Engineer: Which surface of the target does this nanobody cover?

Analyst: The target is the large ribosomal subunit protein uL23, and the covered patch joins a stretch near its N-terminus, the end of a helix and its C-terminal tail. Every structure and effect here is predicted, and none rests on binding measurements.

Engineer: The target sequence is: MDAKINYPVISEKAVNMIETQNKITFIVTKDATKPEVKKAVEDRYKVKVEKVNMLRDMNGRKKAIVKLTKEFKASELASKIGMI

The starting nanobody is: QVQLVESGGGLVQAGDSLRLSCAASGRTSDNVRMGWFRQALGKEREFVAVIMGIFGDTYYTDSVKGRFTISRDNAKNTVYLQMNSLKPEDTAVYYCARSELSRSSSSSPGFDFEYWGQGTQVTVSS

Co-folded model of the target and the binder:
């Protein structure tokens, strides 16, 4: 289990961002920080992260929207982690 | 057609361990989502654990974190649930579930699973 990342979000909006914005969305722990999420994603999936945006949903769950650098396709990663 | 067969349930005492197995038969893909759910008498079925993707990422409901471990053996097309430090509150019928479809309209981690086993009873007495 990744200590800071709980699971990917597979909503229609989140999946659309994979294709259009090179972004993958995760539910993360309440204490997760942007640098921690970046490191966790890069280390586990062997990609490079350009930026991480954080927000909370209506249920209080913390979301991290992770944009990969252009050398990495979010669609390829999403397929490998079982999102699509 | 995919069929799921659970095994390993039983009657144990609080603090004991059990390992559940779920063997899948039929045509399967490598990037499936497999998980465990449970249903206590008179209650709704609840999510317990899931393993998904080629990296084997895992997720657990809060009440079992640190005590239960989901794992899989892709060569045997089998998923396991190691249940340690069992409590009476863990008493339930445990169901294995599998999602094979790559196309999904799901909007949340509680996506519908297409295939379900018949369940195995786990009873934890104090």

Numbering runs sequentially along each chain, with no antibody scheme. The first round changes the nanobody's asparagine 31 to tyrosine and methionine 52 to leucine. Asn31, in CDR1, grazes the target's Ser79 and Gly82, while Met52, in CDR2, rests on Gly82. Keep, cut, or indifferent?

Analyst: Cut; predicted binding worsens, and the nanobody has no reliable placement. A bulky ring or a branched side chain may fit poorly beside the target's tail, but either could be responsible.

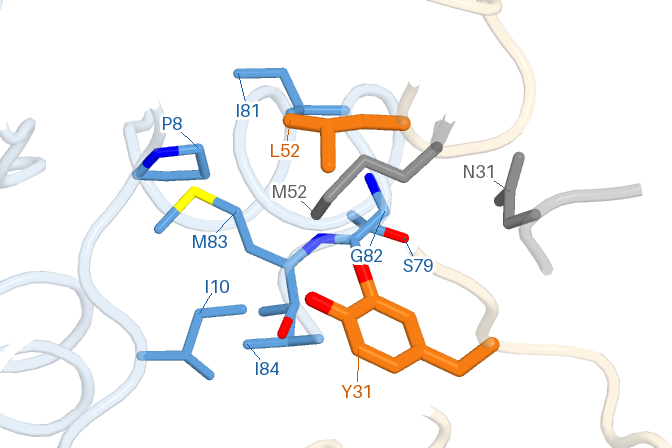
Methionine 52 to leucine and asparagine 31 to tyrosine near the target's Ser79 and Gly82, with old side chains gray, new ones orange and target residues blue. Each close-up shows one of several predicted models, with close polar atoms joined by dashes; the text counts only contacts that most of the models share.

Engineer: Next come aspartate 57 to glutamine and tyrosine 59 to alanine, in CDR2. Asp57 forms a salt bridge with the target's Arg44 and hydrogen-bonds to its Tyr45; Tyr59 lies against the target's Asn6 and Tyr7. How would you characterise the impact on the bound state?

Analyst: It is predicted to be destabilised, with no trustworthy pose. Glutamine lacks the charge and alanine the ring, so both plausibly remove something useful.

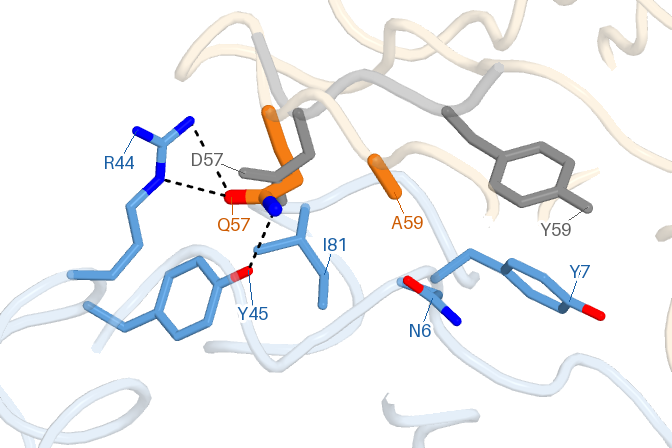
Aspartate 57 to glutamine and tyrosine 59 to alanine, with the target's Asn6, Tyr7, Arg44 and Tyr45.

Engineer: Suppose the parent, our best design so far, acquires glycine 56 to serine and serine 107 to proline. Gly56 brushes the target's Arg44, and Ser107, in CDR3, its Ile10. Which direction would binding move?

Analyst: Probably nowhere; the prediction stays about flat, so the parent stands. Ser56 still brushes Arg44, and Pro107 skims the target's Tyr7 and Val9. Both seem peripheral.

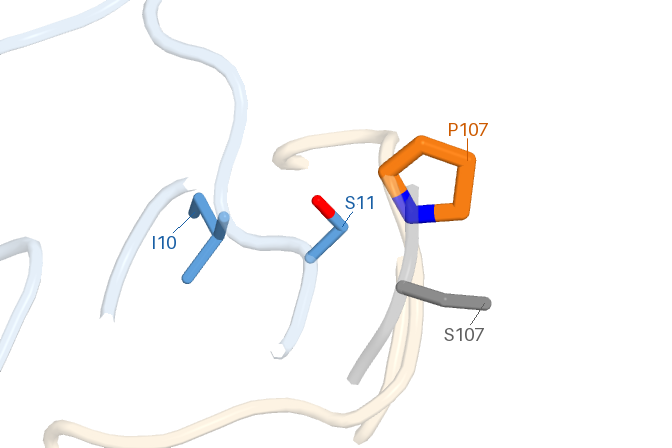
Serine 107 to proline, with the target's Ile10 and Ser11.

Engineer: Give me a call on phenylalanine 55 to tyrosine with leucine 101 to proline. Phe55 lies against the target's Tyr45, Lys80 and Ile81, with a backbone hydrogen bond to Arg44. Leu101 has no consistent contact.

Analyst: Keep; predicted binding improves, making this the parent. Tyr55 preserves those contacts, and Pro101 meets the target's Gly82 and Ile84. The nanobody's Arg103 also gains a salt bridge to Glu19, and its Ser105 reaches Glu12. Proline may organise CDR3, though the credit belongs to the pair.

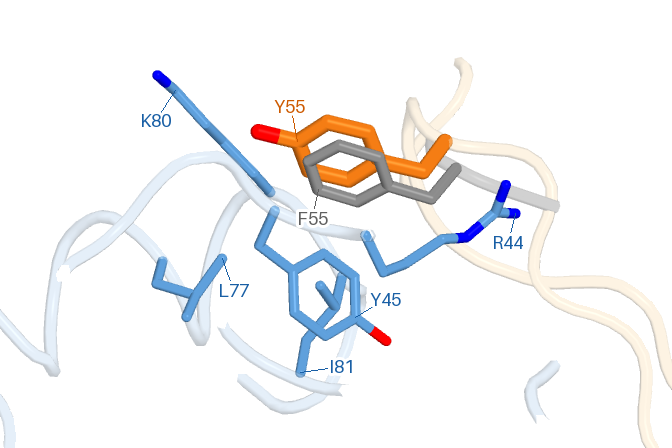
Phenylalanine 55 to tyrosine, with the target's Arg44, Tyr45, Lys80 and Ile81.

Engineer: What do aspartate 57 to tyrosine and tyrosine 59 to glutamate do to the bound state? Asp57 holds the target's Arg44 and Tyr45, Tyr59 covers its Asn6 through Pro8, and both now touch its Met1.

Analyst: The modelled complex is strongly destabilised, and no pose is convincing. Acid and ring have traded places, and each is probably useful only beside its original partners.

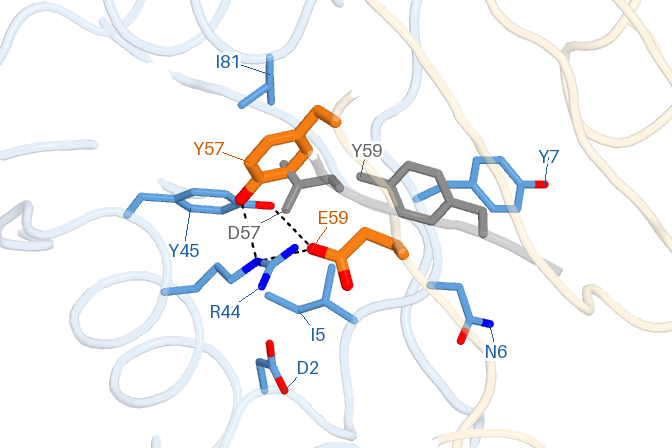
Aspartate 57 to tyrosine and tyrosine 59 to glutamate, with the target's Asn6, Tyr7, Arg44 and Tyr45.

Engineer: Imagine arginine 103 to lysine with phenylalanine 111 to asparagine, in CDR3. Arg103 pairs with the target's Glu19, and Phe111 leans on its Ile10. Where would binding go?

Analyst: Downward, by the prediction. Neither new residue holds a lasting contact, and the nanobody's Tyr59 loses the target's Met1. Lysine keeps the charge without keeping the bridge, and small, polar asparagine is probably a poor cover for isoleucine.

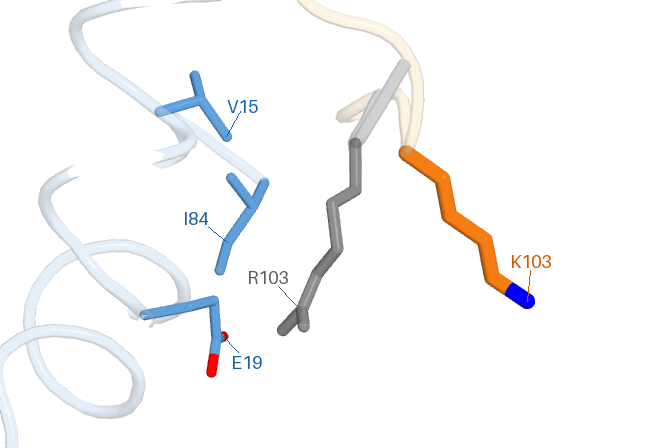
Arginine 103 to lysine, with the target's Val15, Glu19 and Ile84.

Engineer: Keep, cut, or indifferent on aspartate 57 to alanine with phenylalanine 111 to leucine? The old residues engage the target's Arg44 and Tyr45, and its Ile10, respectively.

Analyst: Cut; predicted binding worsens sharply, leaving the placement uncertain. Alanine can form neither of aspartate's side-chain bonds. Leucine stays hydrophobic, but its own effect is hidden by the pairing.

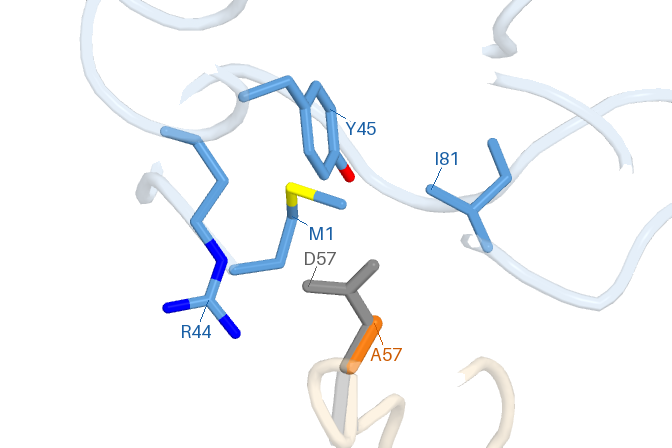
Aspartate 57 to alanine, laid onto the parent's pose beside the target's Arg44 and Tyr45.

Engineer: How does the bound state respond to arginine 33 to serine with phenylalanine 111 to alanine? Arg33, in CDR1, lightly touches the target's Ile10, Gly82 and Met83, and Phe111 also meets Ile10.

Analyst: It is heavily destabilised in the prediction, with no dependable pose. Shrinking both side chains may leave Ile10 uncovered.

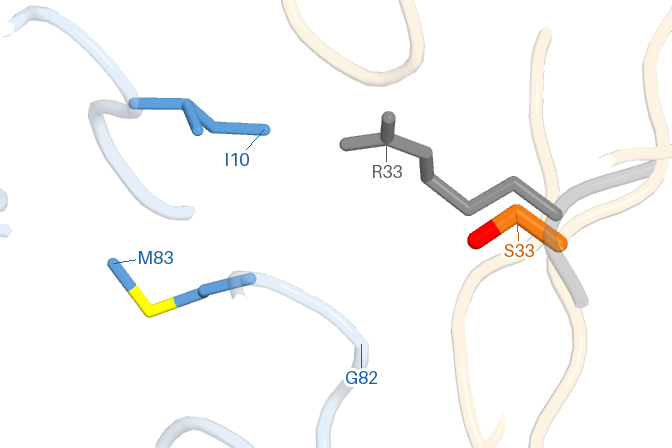
Arginine 33 to serine, with the target's Ile10, Gly82 and Met83.

Engineer: If the parent takes tyrosine 55 to valine alone, which way would binding move? The ring sits among the target's Tyr45, Lys80 and Ile81.

Analyst: Steeply downward, most likely; the model finds no credible arrangement. This substitution is isolated, so the loss belongs to position 55. Valine is hydrophobic but presumably too short to span a surface that phenylalanine and tyrosine both cover.

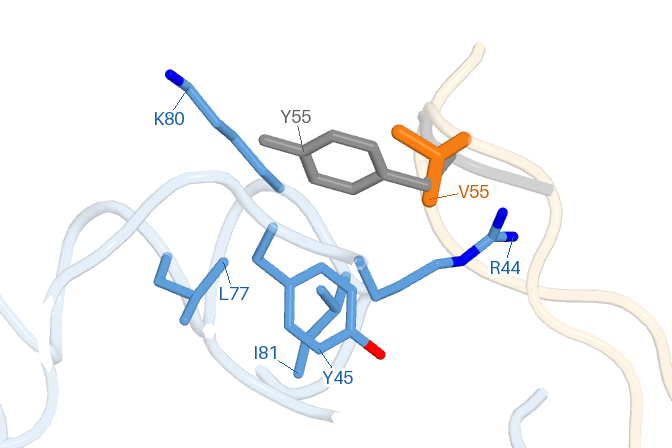
Tyrosine 55 to valine, laid onto the parent's pose beside the target's Tyr45, Lys80 and Ile81.

Engineer: Your call on glycine 53 to aspartate with serine 107 to tyrosine? Gly53 skims the target's Lys80, Ile81 and Gly82; Ser107 has no regular partner.

Analyst: Cut; computed binding is much worse, and the pose is unresolved. Position 107 accepted proline earlier, so I suspect crowding at 53, although tyrosine could contribute.

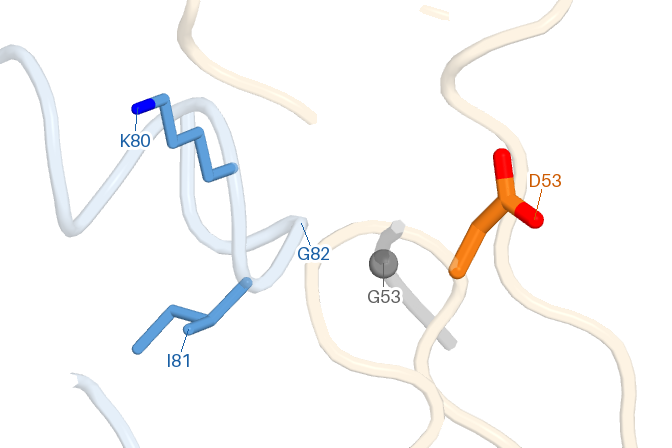
Glycine 53 to aspartate, laid onto the parent's pose beside the target's Lys80, Ile81 and Gly82.

Engineer: What is the impact of glycine 53 to arginine with glycine 110 to leucine? Gly53 borders that same target stretch, and Gly110 makes no stable contact.

Analyst: The predicted bound state is greatly destabilised, with no clear placement. Variants with either charge at 53 fare badly, suggesting a problem of space or backbone shape, though Leu110 clouds the comparison.

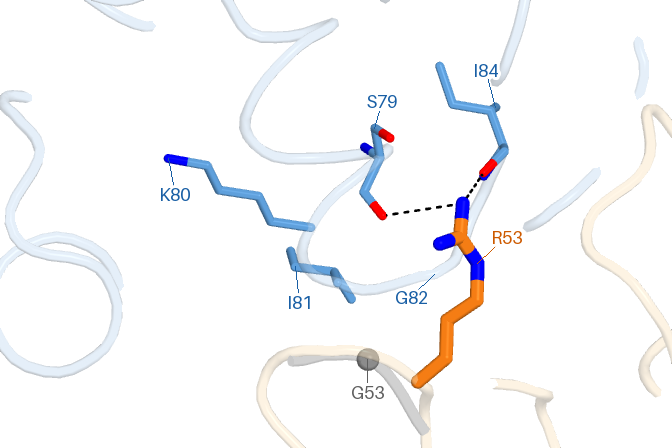
Glycine 53 to arginine, with the target's Lys80, Ile81 and Gly82.

Engineer: Suppose we add methionine 52 to tryptophan and serine 104 to leucine. Met52 rests on the target's Gly82, and Ser104 grazes its Glu12. Which direction?

Analyst: Upward, the prediction says, and this becomes the parent. Trp52 reaches the target's Tyr7, Pro8 and Ile81, while Leu104 brushes its Ile10, Ser11 and Val15. The broad ring plausibly links two hydrophobic patches, though neither substitution is isolated. The gain comes despite the nanobody's Arg103 losing its salt bridge and its Tyr59 losing Met1 and Pro8.

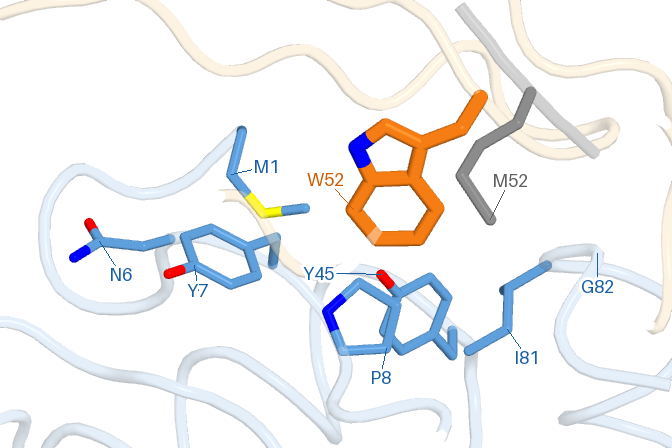
Methionine 52 to tryptophan, with the target's Tyr7, Pro8, Ile81 and Gly82.

Engineer: Keep or cut asparagine 31 to aspartate with tyrosine 55 to valine, or neither? Asn31 now hydrogen-bonds to the backbone of the target's Ser79, and Tyr55 keeps its usual neighbours.

Analyst: Cut; predicted binding falls a long way, without a settled pose. Valine alone did that to the previous parent, so we learn little about Asp31.

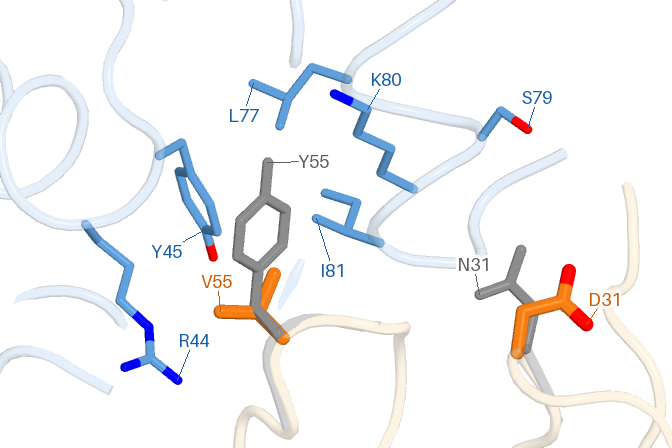
Tyrosine 55 to valine and asparagine 31 to aspartate, with the target's Tyr45, Ser79, Lys80 and Ile81.

Engineer: How would you characterise tyrosine 55 to asparagine with tyrosine 59 to valine? One ring meets the target's Tyr45, Lys80 and Ile81, the other its Asn6 and Tyr7.

Analyst: The bound state is severely destabilised in the model, and its geometry is doubtful. Removing both rings probably strips away too much contact surface.

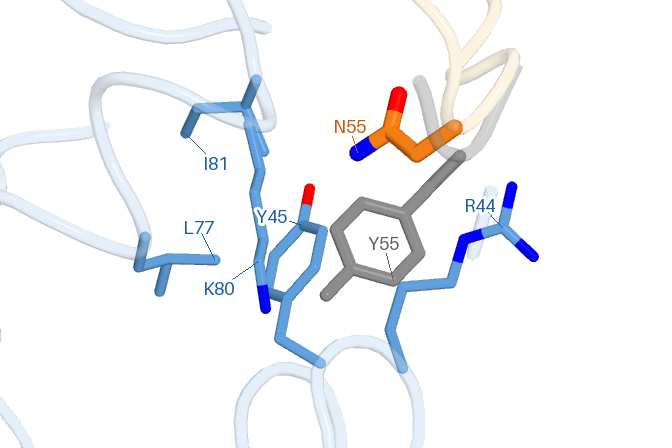
Tyrosine 55 to asparagine, laid onto the parent's pose beside the target's Tyr45, Lys80 and Ile81.

Engineer: Where would binding head with aspartate 57 to isoleucine and glycine 110 to isoleucine? Asp57 still bonds to the target's Arg44 and Tyr45, and Gly110 now brushes its Pro8 and Ile10.

Analyst: Far downward, as predicted, with no reliable pose. Isoleucine offers Arg44 no countercharge, and its branching might also strain CDR3 at 110.

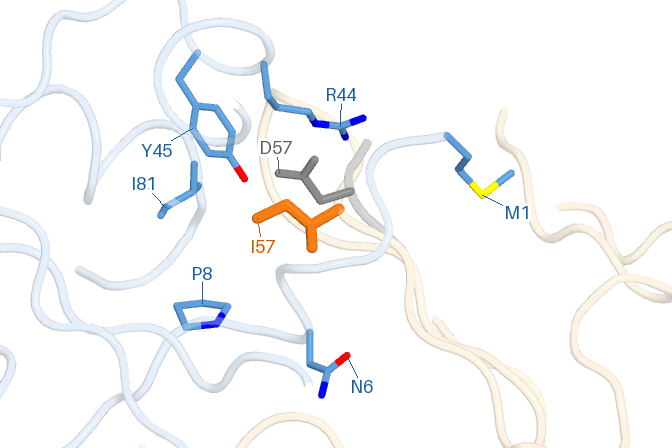
Aspartate 57 to isoleucine, with the target's Arg44, Tyr45 and Ile81.

Engineer: Give me a call on aspartate 57 to serine with serine 106 to phenylalanine. Asp57 has the same partners, and Ser106 just reaches the target's Arg61.

Analyst: Cut; expected binding drops markedly, and placement is again uncertain. Serine can hydrogen-bond but is uncharged. Every replacement for Asp57 accompanies a loss, which suggests its charge matters, though each comes with another substitution.

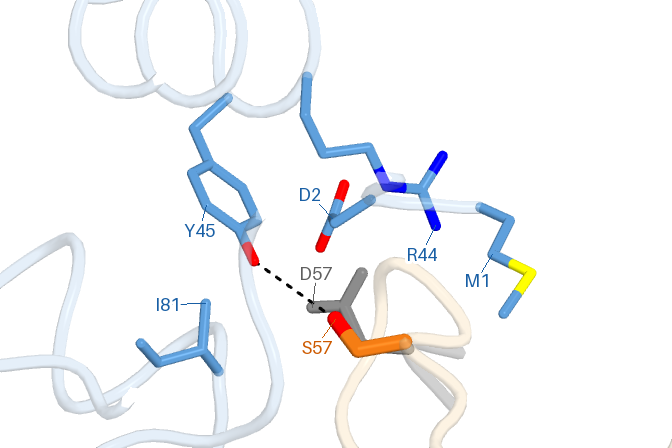
Aspartate 57 to serine, with the target's Arg44, Tyr45 and Ile81.

Engineer: What does glycine 110 to proline, by itself, do to the bound state? The glycine only skims the target's Pro8 and Ile10.

Analyst: It is predicted to be stabilised, so the proline joins the parent. Pro110 lies against the target's Tyr7, while the nanobody's Arg33 gains Ile10 and its Leu104 gains Glu12. A compact ring may suit Tyr7 and steady the loop in ways leucine and isoleucine cannot, although those came with other suspect substitutions.

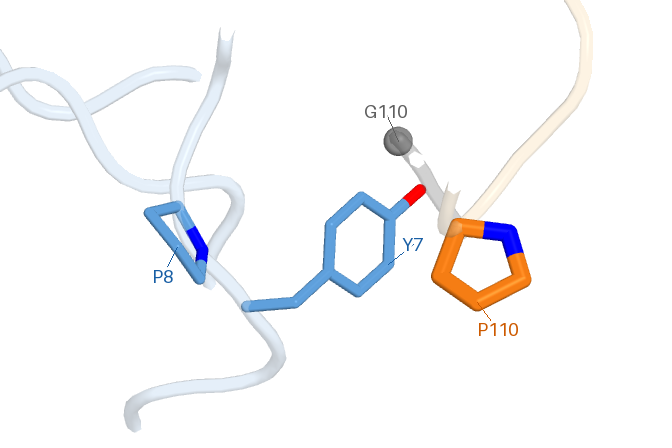
Glycine 110 to proline, with the target's Tyr7 and Pro8.

Engineer: And if the parent acquires threonine 58 to serine and proline 109 to glycine? Thr58 grazes the target's Met1 and Asn6, and Pro109 its Tyr7 and Arg61.

Analyst: Predicted binding moves upward, and both carry forward. Ser58 still grazes Asn6, Gly109 keeps the same faint contacts, and the nanobody's Asn31 settles against the target's Gly82. These small differences don't really explain the gain.

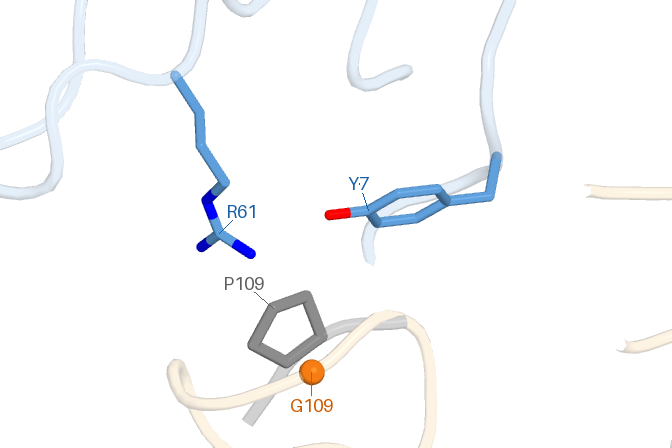
Proline 109 to glycine, with the target's Tyr7 and Arg61.

Engineer: Keep, cut, or indifferent on glycine 53 to proline alone? The glycine still sits lightly against the target's Lys80, Ile81 and Gly82.

Analyst: Cut; predicted binding worsens greatly. Pro53 keeps those neighbours, but the pose shifts. The nanobody's Tyr55 gains the target's Leu77, while its Asn31 loses Ser79 and Gly82 and its Arg33 loses Ile10. Together with the aspartate and arginine variants, this suggests the turn needs glycine's small size or backbone freedom.

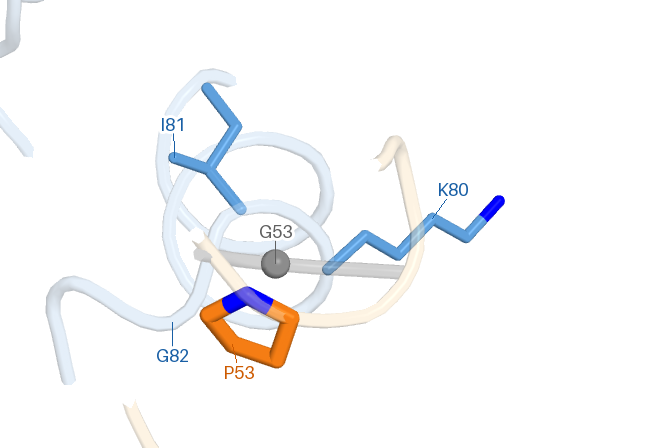
Glycine 53 to proline, with the target's Lys80, Ile81 and Gly82.

Engineer: Which design comes out best overall?

Analyst: The current parent, carrying Trp52, Tyr55, Ser58, Pro101, Leu104, Gly109 and Pro110. It is predicted to bind far better than the start, with a confidently modelled interface.

Its sequence is: QVQLVESGGGLVQAGDSLRLSCAASGRTSDNVRMGWFRQALGKEREFVAVIWGIYGDSYYTDSVKGRFTISRDNAKNTVYLQMNSLKPEDTAVYYCARSEPSRLSSSSGPFDFEYWGQGTQVTVSS

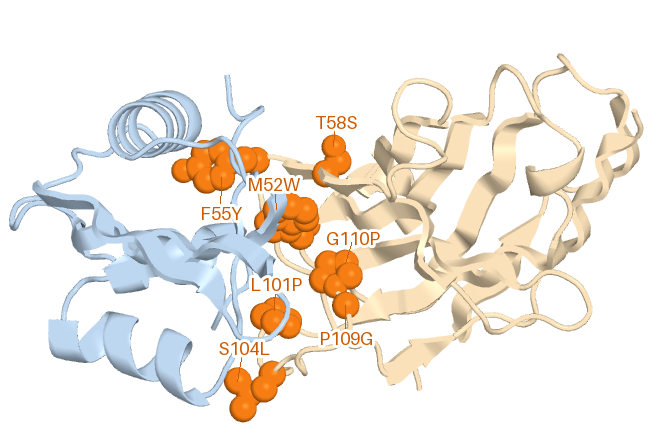
The whole final complex, with the target pale blue, the nanobody pale orange and side chains that differ from the start as orange spheres.

Engineer: So what does this target want from a binder?

Analyst: In CDR2, the predictions favor an aromatic ring at 55 against the target's Tyr45, Lys80 and Ile81, aspartate at 57 for its Arg44 and Tyr45, and glycine at 53, beside the backbone hydrogen bond from the nanobody's Ile54 to Lys80.

The target's stretch from Asn6 to Ile10 appears to prefer rings, supplied by the nanobody's Trp52, Tyr59, Pro110 and Phe111. The nanobody's Leu104 also covers Ile10, and its Ser105 pairs with that residue's backbone. At the target's tail, the nanobody's Asn31 and Arg33 hydrogen-bond to the backbone of Ser79 and Gly82 respectively, with Pro101 alongside.

The evidence is cleanest for proline at 110, and against valine at 55 and proline at 53. From paired substitutions, the predictions also discourage other side chains at 53, removing the charge at 57, and giving up the rings at 59 and 111.